The binder, a nanobody, covered a surface of the Chlamydiota crossover junction endodeoxyribonuclease RuvC where β-strands ran beside an α-helix, presenting a mixture of hydrophobic side chains, charged groups and exposed backbone.

Target sequence: MYKKPSLVILGIDPGTKKSGYGIIKVEHPRLEPLDFGVITPPFHTDSNHCYLVLFNSFEKLLKAYKPDAVSIETQFVDKNVKSAFKVAMARSMAIITAARQNIPVFEYAPKKAKLAVVGNGSASKNQVQKMVQLILKLSSIPEPEDASDALALAICHANTLHFNVKHKSHV

Starting binder: QLQLVESGGGLVQAGGSMRLSCAASGFSDIRAMGWHRQAPGKQRELVAKIGRFFTLYDDSVKGRFTISRDNTKNTVYLQMNSLKVEDTAVYYCAALVREGGGFDQYWGQGTQVTVSS

This is the structural model for those sequences.
């Protein structure tokens, strides 16, 4: 008799004022939520202290749940370079804390996460929230949107792992 | 005043049972509660954790230990059956709390569990 491995994935949607987190347990084909929510550094906190709040919070989440992987949104620079740098700093707090605990980090574009959850890379935020609710069998739509986006990133990674296992099975 | 109060430790013979409890007071947003243990000369290790959507157990205690929660009292219980000498340790209650926009972890003072052969 052999035991299928269960995996824990922490999804992170980094942001300067809000960072979403979502934690799922994976025993394919079943996905179970463990927790989700947001990290909100206090308003008017200087940037360095905001990054410290994020660092400490991610470290606490990683220690509490001991995930096997972190799934984080890919950094893009599009319209506002200054905003992009702040997001990059917030993102770095998650990457550094994971590295300190030897937890691998996987990156996904928003379009790929939407495709994995909804089947449509251009899905609306509301469509993502509804599908996350259905996939994880939550009694209500997960709020706020940042938490749902983080759960979507975790689901995306879970689906990627499942896909890779099926490909190895056909080799 | 923020407090985690453990009760229920003591001495028990191998094969016996024991129930630990931990009451949390003064916390506004507890995300998860659980039990860790530390045997002499070893690192503190997770035993069991319970949150809104889940329970988690260390492999060494699965099938023998049961964590449960009284949501109305912010109290968690650890029912320990089929105890082994290897279960001898100080057992700590832990709570992961959302506060100040982030998280903090709180610990109880610990309760000794001794399993004699």
């Amino acid at each position: 008799m052999y035991k299928k491995p269960s995996l824990v994935i922490l999804g992170i949607d980094p942001g300067t004022k809000k960072s979403g987190y979502g934690i799922i347990k994976v025993e394919h084909p079943r996905l179970e939520p463990l927790d989700f929510g947001v990290i909100t550094p206090p308003f008017h906190t200087d940037s360095n202290h905001c990054y410290l709040v994020l660092f400490n919070s991610f470290e606490k989440l990683l220690k509490a749940y001991k995930p096997d992987a972190v799934s984080i949104e890919t950094q893009f620079v599009d319209k506002n370079v200054k905003s992009a740098f702040k997001v990059a700093m917030a993102r770095s707090m998650a990457i550094i804390t994971a590295a300190r605990q030897n937890i691998p980090v996987f990156e996904y574009a928003p379009k790929k996460a939407k495709l994995a959850v909804v089947g449509n890379g251009s899905a609306s935020k509301n469509q993502v929230q509804k599908m996350v609710q259905l996939i994880l069998k939550l009694s209500s739509i997960p709020e706020p949107e940042d938490a749902s986006d983080a759960l979507a990133l975790a689901i995306c990674h879970a689906n990627t792992l499942h896909f890779n296992v099926k490909h190895k099975s056909h080799v | 005043q923020l407090q985690l109060v453990e009760s229920g430790g003591g001495l028990v013979q191998a094969g016996g049972s024991m129930r630990l409890s931990c009451a949390a007071s003064g916390f506004s947003d507890i995300r998860a509660m659980g039990w860790h243990r530390q045997a002499p000369g070893k690192q503190r290790e997770l035993v069991a954790k319970i949150g809104r959507f889940f329970t988690l157990y260390d492999d060494s205690v699965k099938g023998r230990f049961t964590i449960s929660r009284d949501n109305t009292k912010n109290t968690v219980y650890l029912q320990m059956n089929s105890l082994k000498v290897e279960d001898t340790a100080v057992y700590y209650c832990a709570a992961l709390v959302r506060e100040g926009g982030g998280f903090d972890q709180y610990w109880g003072q610990g309760t000794q569990v001794t399993v004699s052969s």

All structures and outcomes here were computed, and none was measured. Numbering is sequential along each chain, with no antibody scheme applied.

In the starting model, the binder's CDR1 and CDR2 met target residues P33 to F36, with CDR2 also reaching A64 and Y65 on the helix. CDR3 lay between the strand carrying V38 and I39 and the helix around K60. Each step altered the incumbent, meaning the best design so far, and was judged against it.

## Step 1: G101E

G101E, in CDR3, was predicted to impair binding severely. The glycine had formed a backbone hydrogen bond with target T40, and with glutamate there the binder could not be placed reliably. The loop may have needed glycine's small size or flexibility to approach so closely.

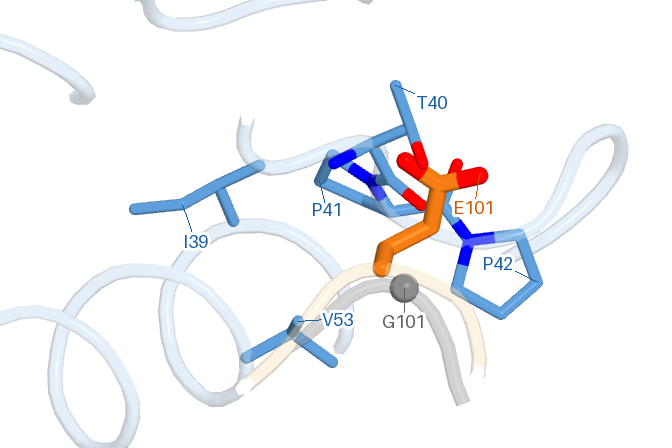
G101E overlaid on the incumbent's pose near target I39, T40 and P41, with the old side chain gray, the new one orange and target residues blue. Throughout, dashed lines are the polar contacts of just the one model drawn; the text goes by what most predictions agree on, which may be fewer bonds.

## Step 2: K49V and D104I

With K49V in CDR2 and D104I in CDR3, the modelled interface deteriorated sharply. Binder K49 had hydrogen bonded to the backbone of target A64, and D104 had formed a salt bridge with target K60. Neither hydrophobic replacement could supply such a link to the helix, which may explain why no dependable pose emerged. Their separate costs remained unknown.

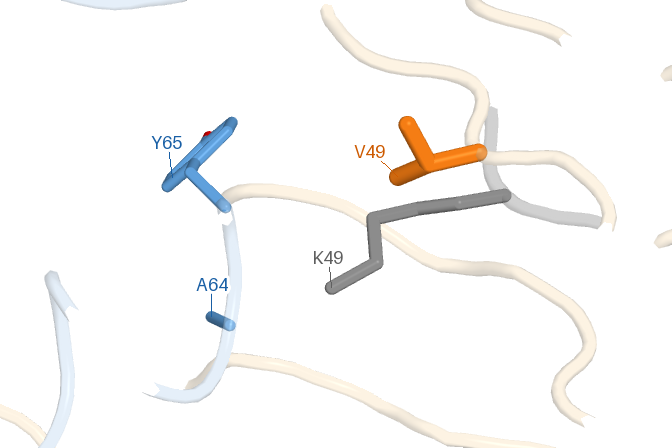
K49V beside target A64 and Y65.

## Step 3: F53L and F54G

The CDR2 changes F53L and F54G were predicted to improve binding greatly. F53 had rested against target P33, F36 and L138. Leucine gave up L138, added L34 and D35, and made a backbone hydrogen bond with L34. F54 had contacted target L34 and Y65, whereas glycine only grazed E32, P33 and L34.

Elsewhere, binder K49 settled against target A64 and Y65, and the backbone of binder T55 bonded to target K25. Less bulk plausibly let the loop sit closer to the strand, though neither change could take the credit alone. Both entered the incumbent.

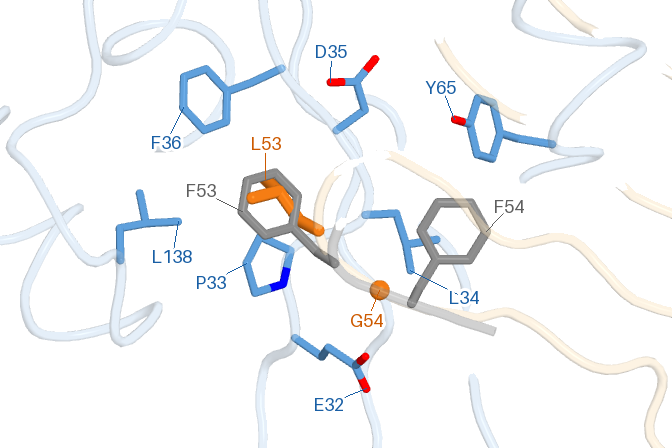
F53L and F54G with target E32 to F36, Y65 and L138.

## Step 4: R31V

The predicted effect of R31V, in CDR1, was strongly negative. Arginine had made a salt bridge with target D35 and a hydrogen bond to the backbone of F36. Valine, short and uncharged, merely brushed D35 and Y65. Binder R98 regained a hydrogen bond to target Y21, apparently too little compensation.

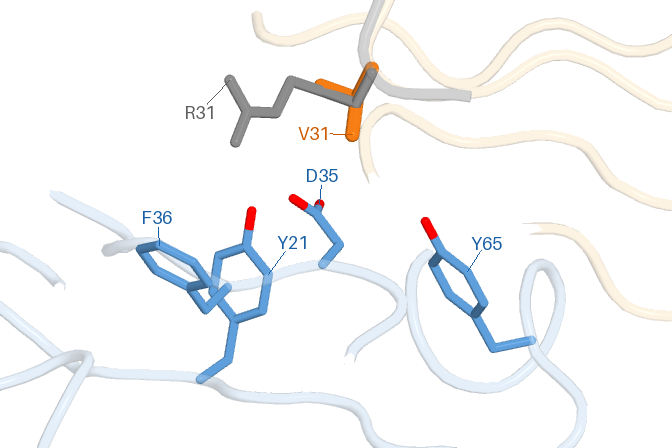
R31V among target Y21, D35, F36 and Y65.

## Step 5: R31K and L56E

Pairing R31K with the CDR2 change L56E was expected to hurt badly. The model gave no trustworthy placement, so the new contacts were unknown. Lysine retained the positive charge that had faced target D35, while glutamate put a charge where leucine had leaned on target V8. Spoiling that hydrophobic contact was a possible cause, but L56E was not tested alone.

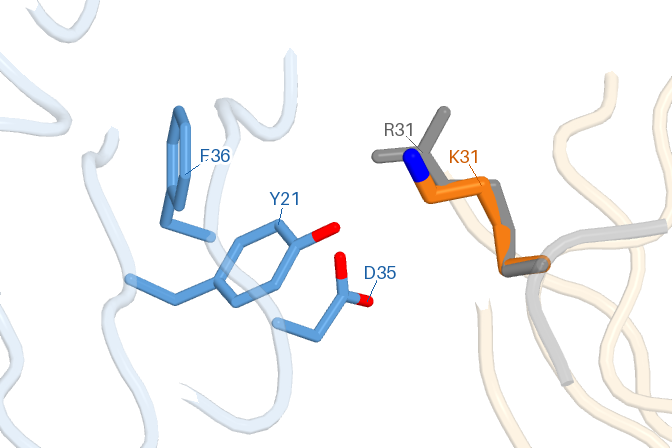
R31K near target Y21, D35 and F36.

## Step 6: L53V

The modelled interface deteriorated markedly with L53V. Valine still touched target P33 and L34, but lost leucine's contacts with D35 and F36 and the backbone hydrogen bond to L34. A shorter side chain that branches near the backbone seemed unable to span this patch while keeping CDR2 aligned with the strand.

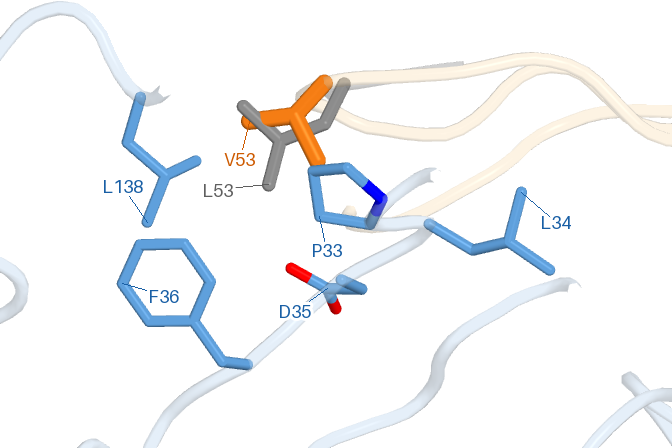
L53V against target P33 to F36 and L138.

## Step 7: G54P

G54P had a strongly negative predicted effect. Glycine had only skimmed target E32, P33 and L34, yet proline left the binder without a reliable pose. Because proline restricts backbone angles and lacks an amide hydrogen, a distorted CDR2 was a likelier explanation than the loss of those faint contacts.

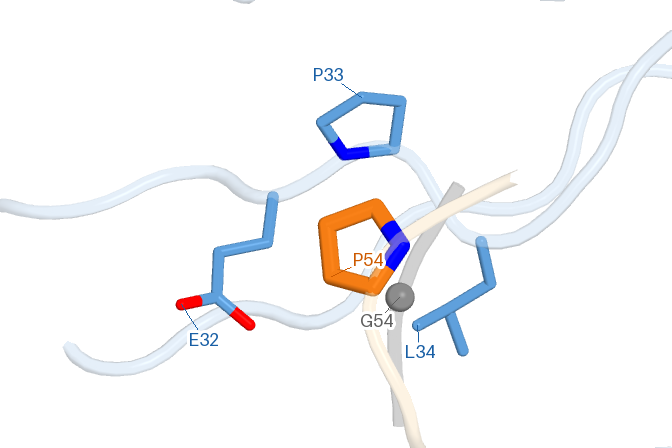
G54P beside target E32, P33 and L34.

## Step 8: G51A

G51A, also in CDR2, was expected to help considerably. Glycine had scarcely reached target L34, whereas alanine's methyl group nestled against both L34 and Y65. Binder R52 gained a backbone hydrogen bond with target L34 and binder L56 met target K25, although L53 lost its contact with D35. The methyl probably filled a small hydrophobic gap and steadied the loop. This variant became the incumbent.

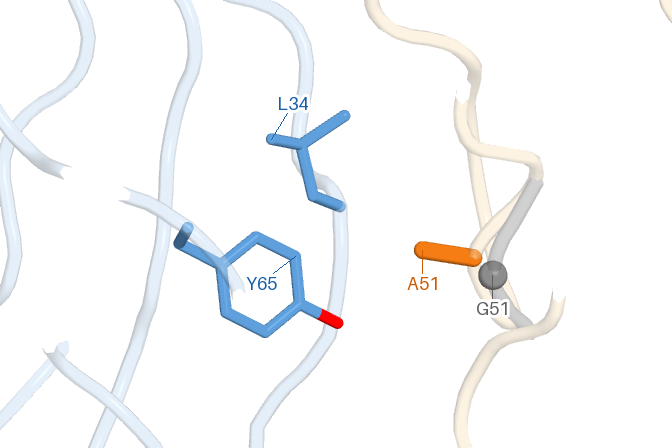
G51A with target L34 and Y65.

## Step 9: R31K and L53Y

Together, R31K and L53Y were predicted to impair binding. Lysine preserved the salt bridge to target D35 but lost the hydrogen bond to the F36 backbone. Tyrosine kept leucine's contacts and added target L138. The missing bond suggested that arginine's branched head served both partners better than lysine's amine could, though a cost from tyrosine's bulk was not excluded.

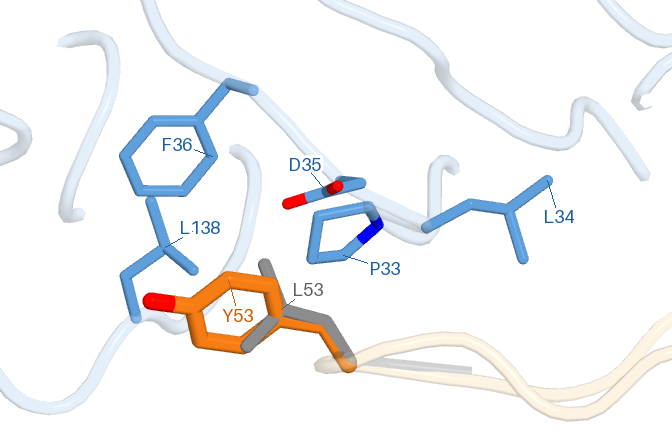
L53Y near target P33 to F36 and L138.

## Step 10: A51W and G54R

When A51W and G54R were combined, the predicted effect was heavily negative. Alanine had fitted against target L34 and Y65, and glycine had lain lightly along E32 to L34. With large side chains at both sites, no credible complex was obtained. Crowding in CDR2 was a reasonable inference, and either change could have caused it.

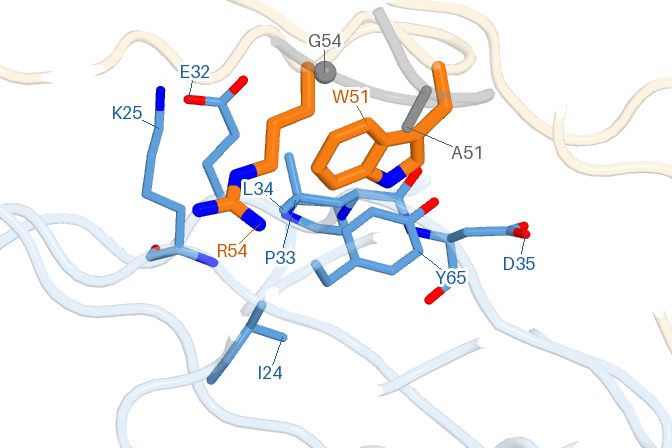
A51W and G54R overlaid on the incumbent's pose near target K25, E32 to D35 and Y65.

## Step 11: L53G

L53G was expected to hurt substantially. The backbone hydrogen bond to target L34 survived, but the packing against P33, L34 and F36 vanished. A bond gained between the backbone of binder F103 and target K60 did not rescue the variant. Backbone pairing at position 53 therefore appeared insufficient without a side chain covering the hydrophobic patch.

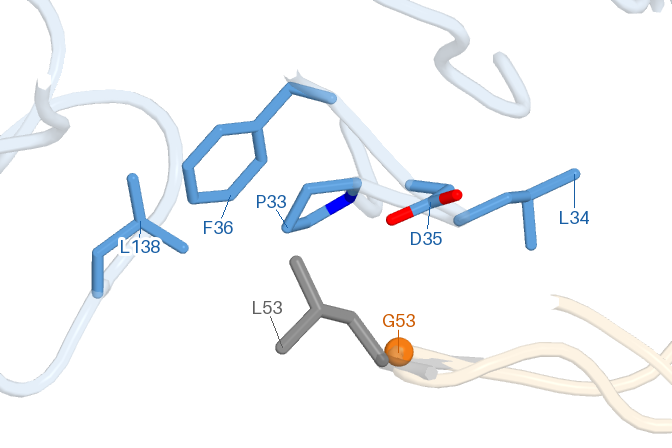
L53G alongside target P33 to F36 and L138.

## Step 12: R31F

With R31F, the modelled interface deteriorated severely. The ring made only glancing contact with target Y21 and D35, in place of arginine's bonds to D35 and F36. Binder R52 also lost its backbone bond with target L34, and F103 its packing against target K60. As with valine, a nonpolar group seemed a poor match for these polar partners.

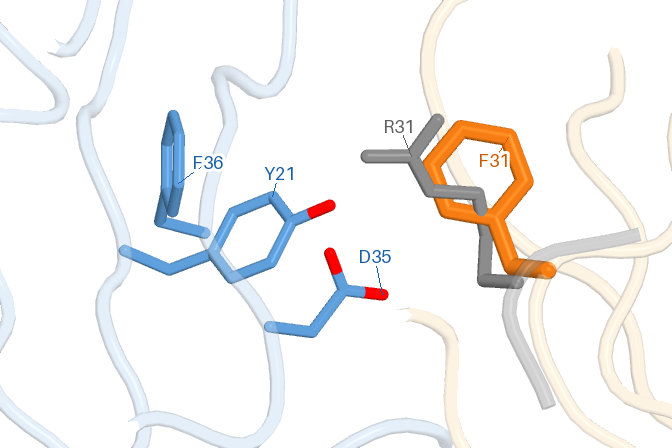
R31F facing target Y21, D35 and F36.

## Step 13: Q105D

The CDR3 change Q105D was predicted to improve binding. Glutamine had hardly engaged target K60 and A64, whereas aspartate lay against K60 and formed a salt bridge with it. Binder L96 also gained contact with K60, so the negative charge may have both attracted and positioned that lysine. The change was carried into the incumbent.

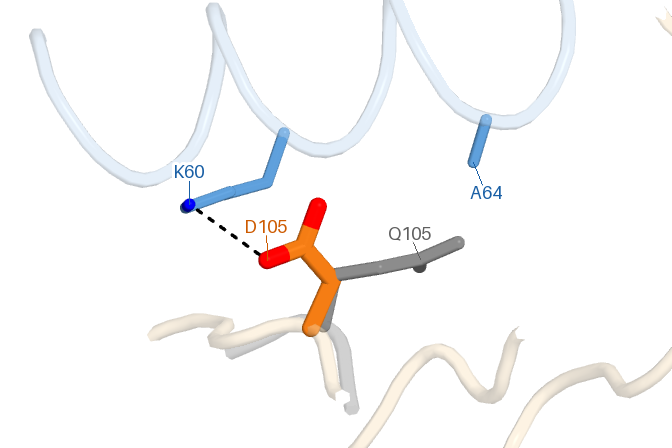
Q105D next to target K60 and A64.

## Step 14: G102W

The predicted effect of G102W, in CDR3, was about neutral. Glycine had sat at the fringe of target I39, V53 and S57, and tryptophan made fuller contact with P41, P42 and V53. However, binder L56 left target K25, and D105 lost its salt bridge to K60. Gains and losses may have cancelled, and the incumbent kept glycine.

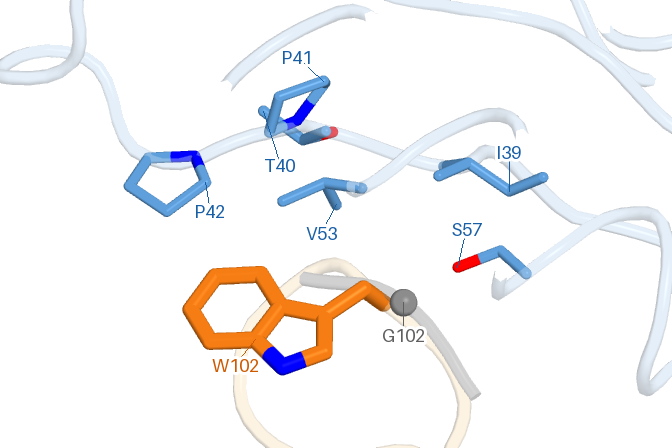
G102W among target I39 to P42, V53 and S57.

## Step 15: A51Y and L96V

A51Y in CDR2 with L96V in CDR3 was predicted to impair binding greatly. Tyrosine retained contact with target L34 and Y65 and added a hydrogen bond to the A64 backbone, but binder K49 lost its packing against A64 and Y65, and L56 parted from target K25. Valine at 96 kept target A64 and lost K60. Tyrosine may have displaced its neighbours while valine fell short, though their effects were not separated.

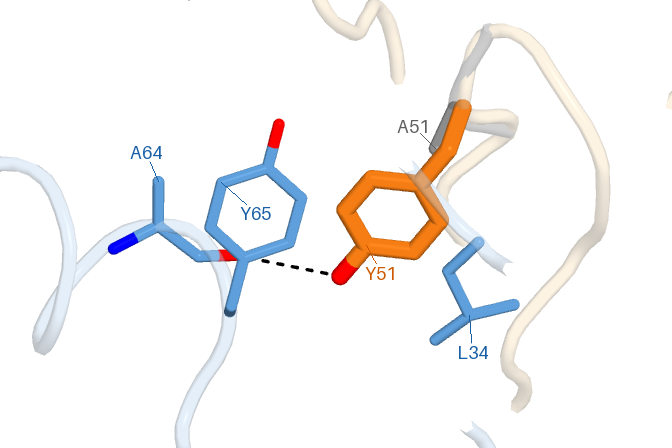
A51Y with target L34, A64 and Y65.

## Step 16: R98S

R98S, in CDR3, was expected neither to help nor to hurt appreciably. Arginine had hydrogen bonded to the backbone of target V38, and serine found no lasting partner on the target. That bond apparently contributed little overall, perhaps because holding a long, flexible side chain still has a cost of its own. The incumbent was retained.

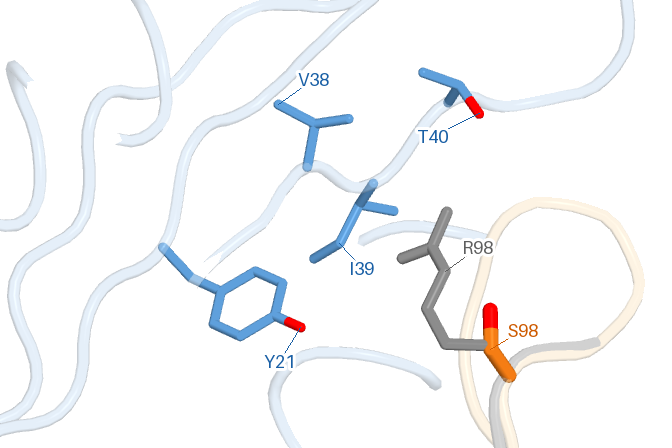
R98S near target Y21, V38, I39 and T40.

## Step 17: R52S

R52S, in CDR2, left predicted binding essentially unchanged. Arginine had formed a salt bridge with target D35, rested against F36 and bonded to its backbone. Serine lost these interactions but kept the backbone pairing with L34 and added hydrogen bonds to D35 and the L34 backbone. A small polar residue seemed an adequate substitute, and the incumbent stood.

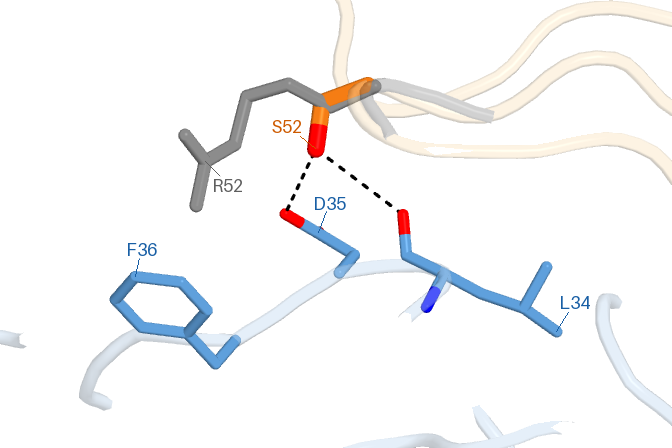
R52S beside target L34, D35 and F36.

## The resulting design and the target's preferences

The best design was the incumbent established at step 13, carrying G51A, F53L, F54G and Q105D. Its interface was modelled with confidence, and it was predicted to bind far better than the start.

Final binder: QLQLVESGGGLVQAGGSMRLSCAASGFSDIRAMGWHRQAPGKQRELVAKIARLGTLYDDSVKGRFTISRDNTKNTVYLQMNSLKVEDTAVYYCAALVREGGGFDDYWGQGTQVTVSS

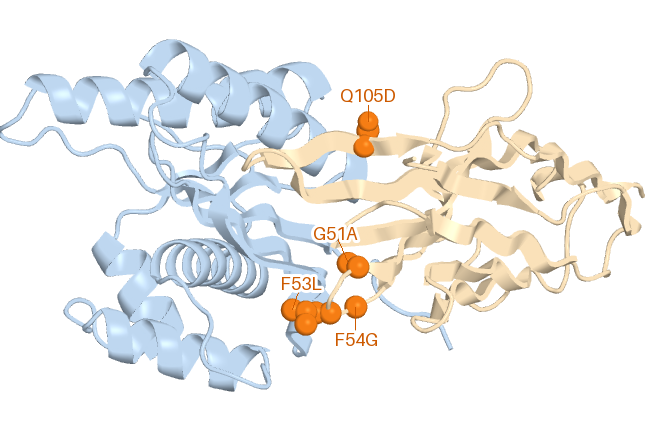
The whole final complex, with the target pale blue, the binder pale orange and side chains that differ from the start as orange spheres.

Along target P33 to F36, the predictions favored a compact CDR2 whose backbone paired with L34 at binder positions 52 and 53. They favored alanine at 51, leucine at 53 for hydrophobic reach, and glycine at 54, while position 52 accepted arginine or serine. In CDR1, arginine at 31 was the only residue tried that bonded to both target D35 and the F36 backbone.

Toward the helix, the predictions favored aspartate at binder position 105 opposite target K60. The best model also kept K49 and L96 against target A64, G101 paired with target T40, and L56 on target V8, K25 and L34. Binder F103 lay among target Y21, I39, S57, K60 and L61, although no step tested it. Serine at 98 and tryptophan at 102 were tolerated.

The predictions argued against nonpolar residues at 31, valine or glycine at 53, proline at 54 and glutamate at 101. On the weaker evidence of paired changes, they also disfavored bulk at 51 and 54, a negative charge at 56, and hydrophobic replacement of K49 and D104.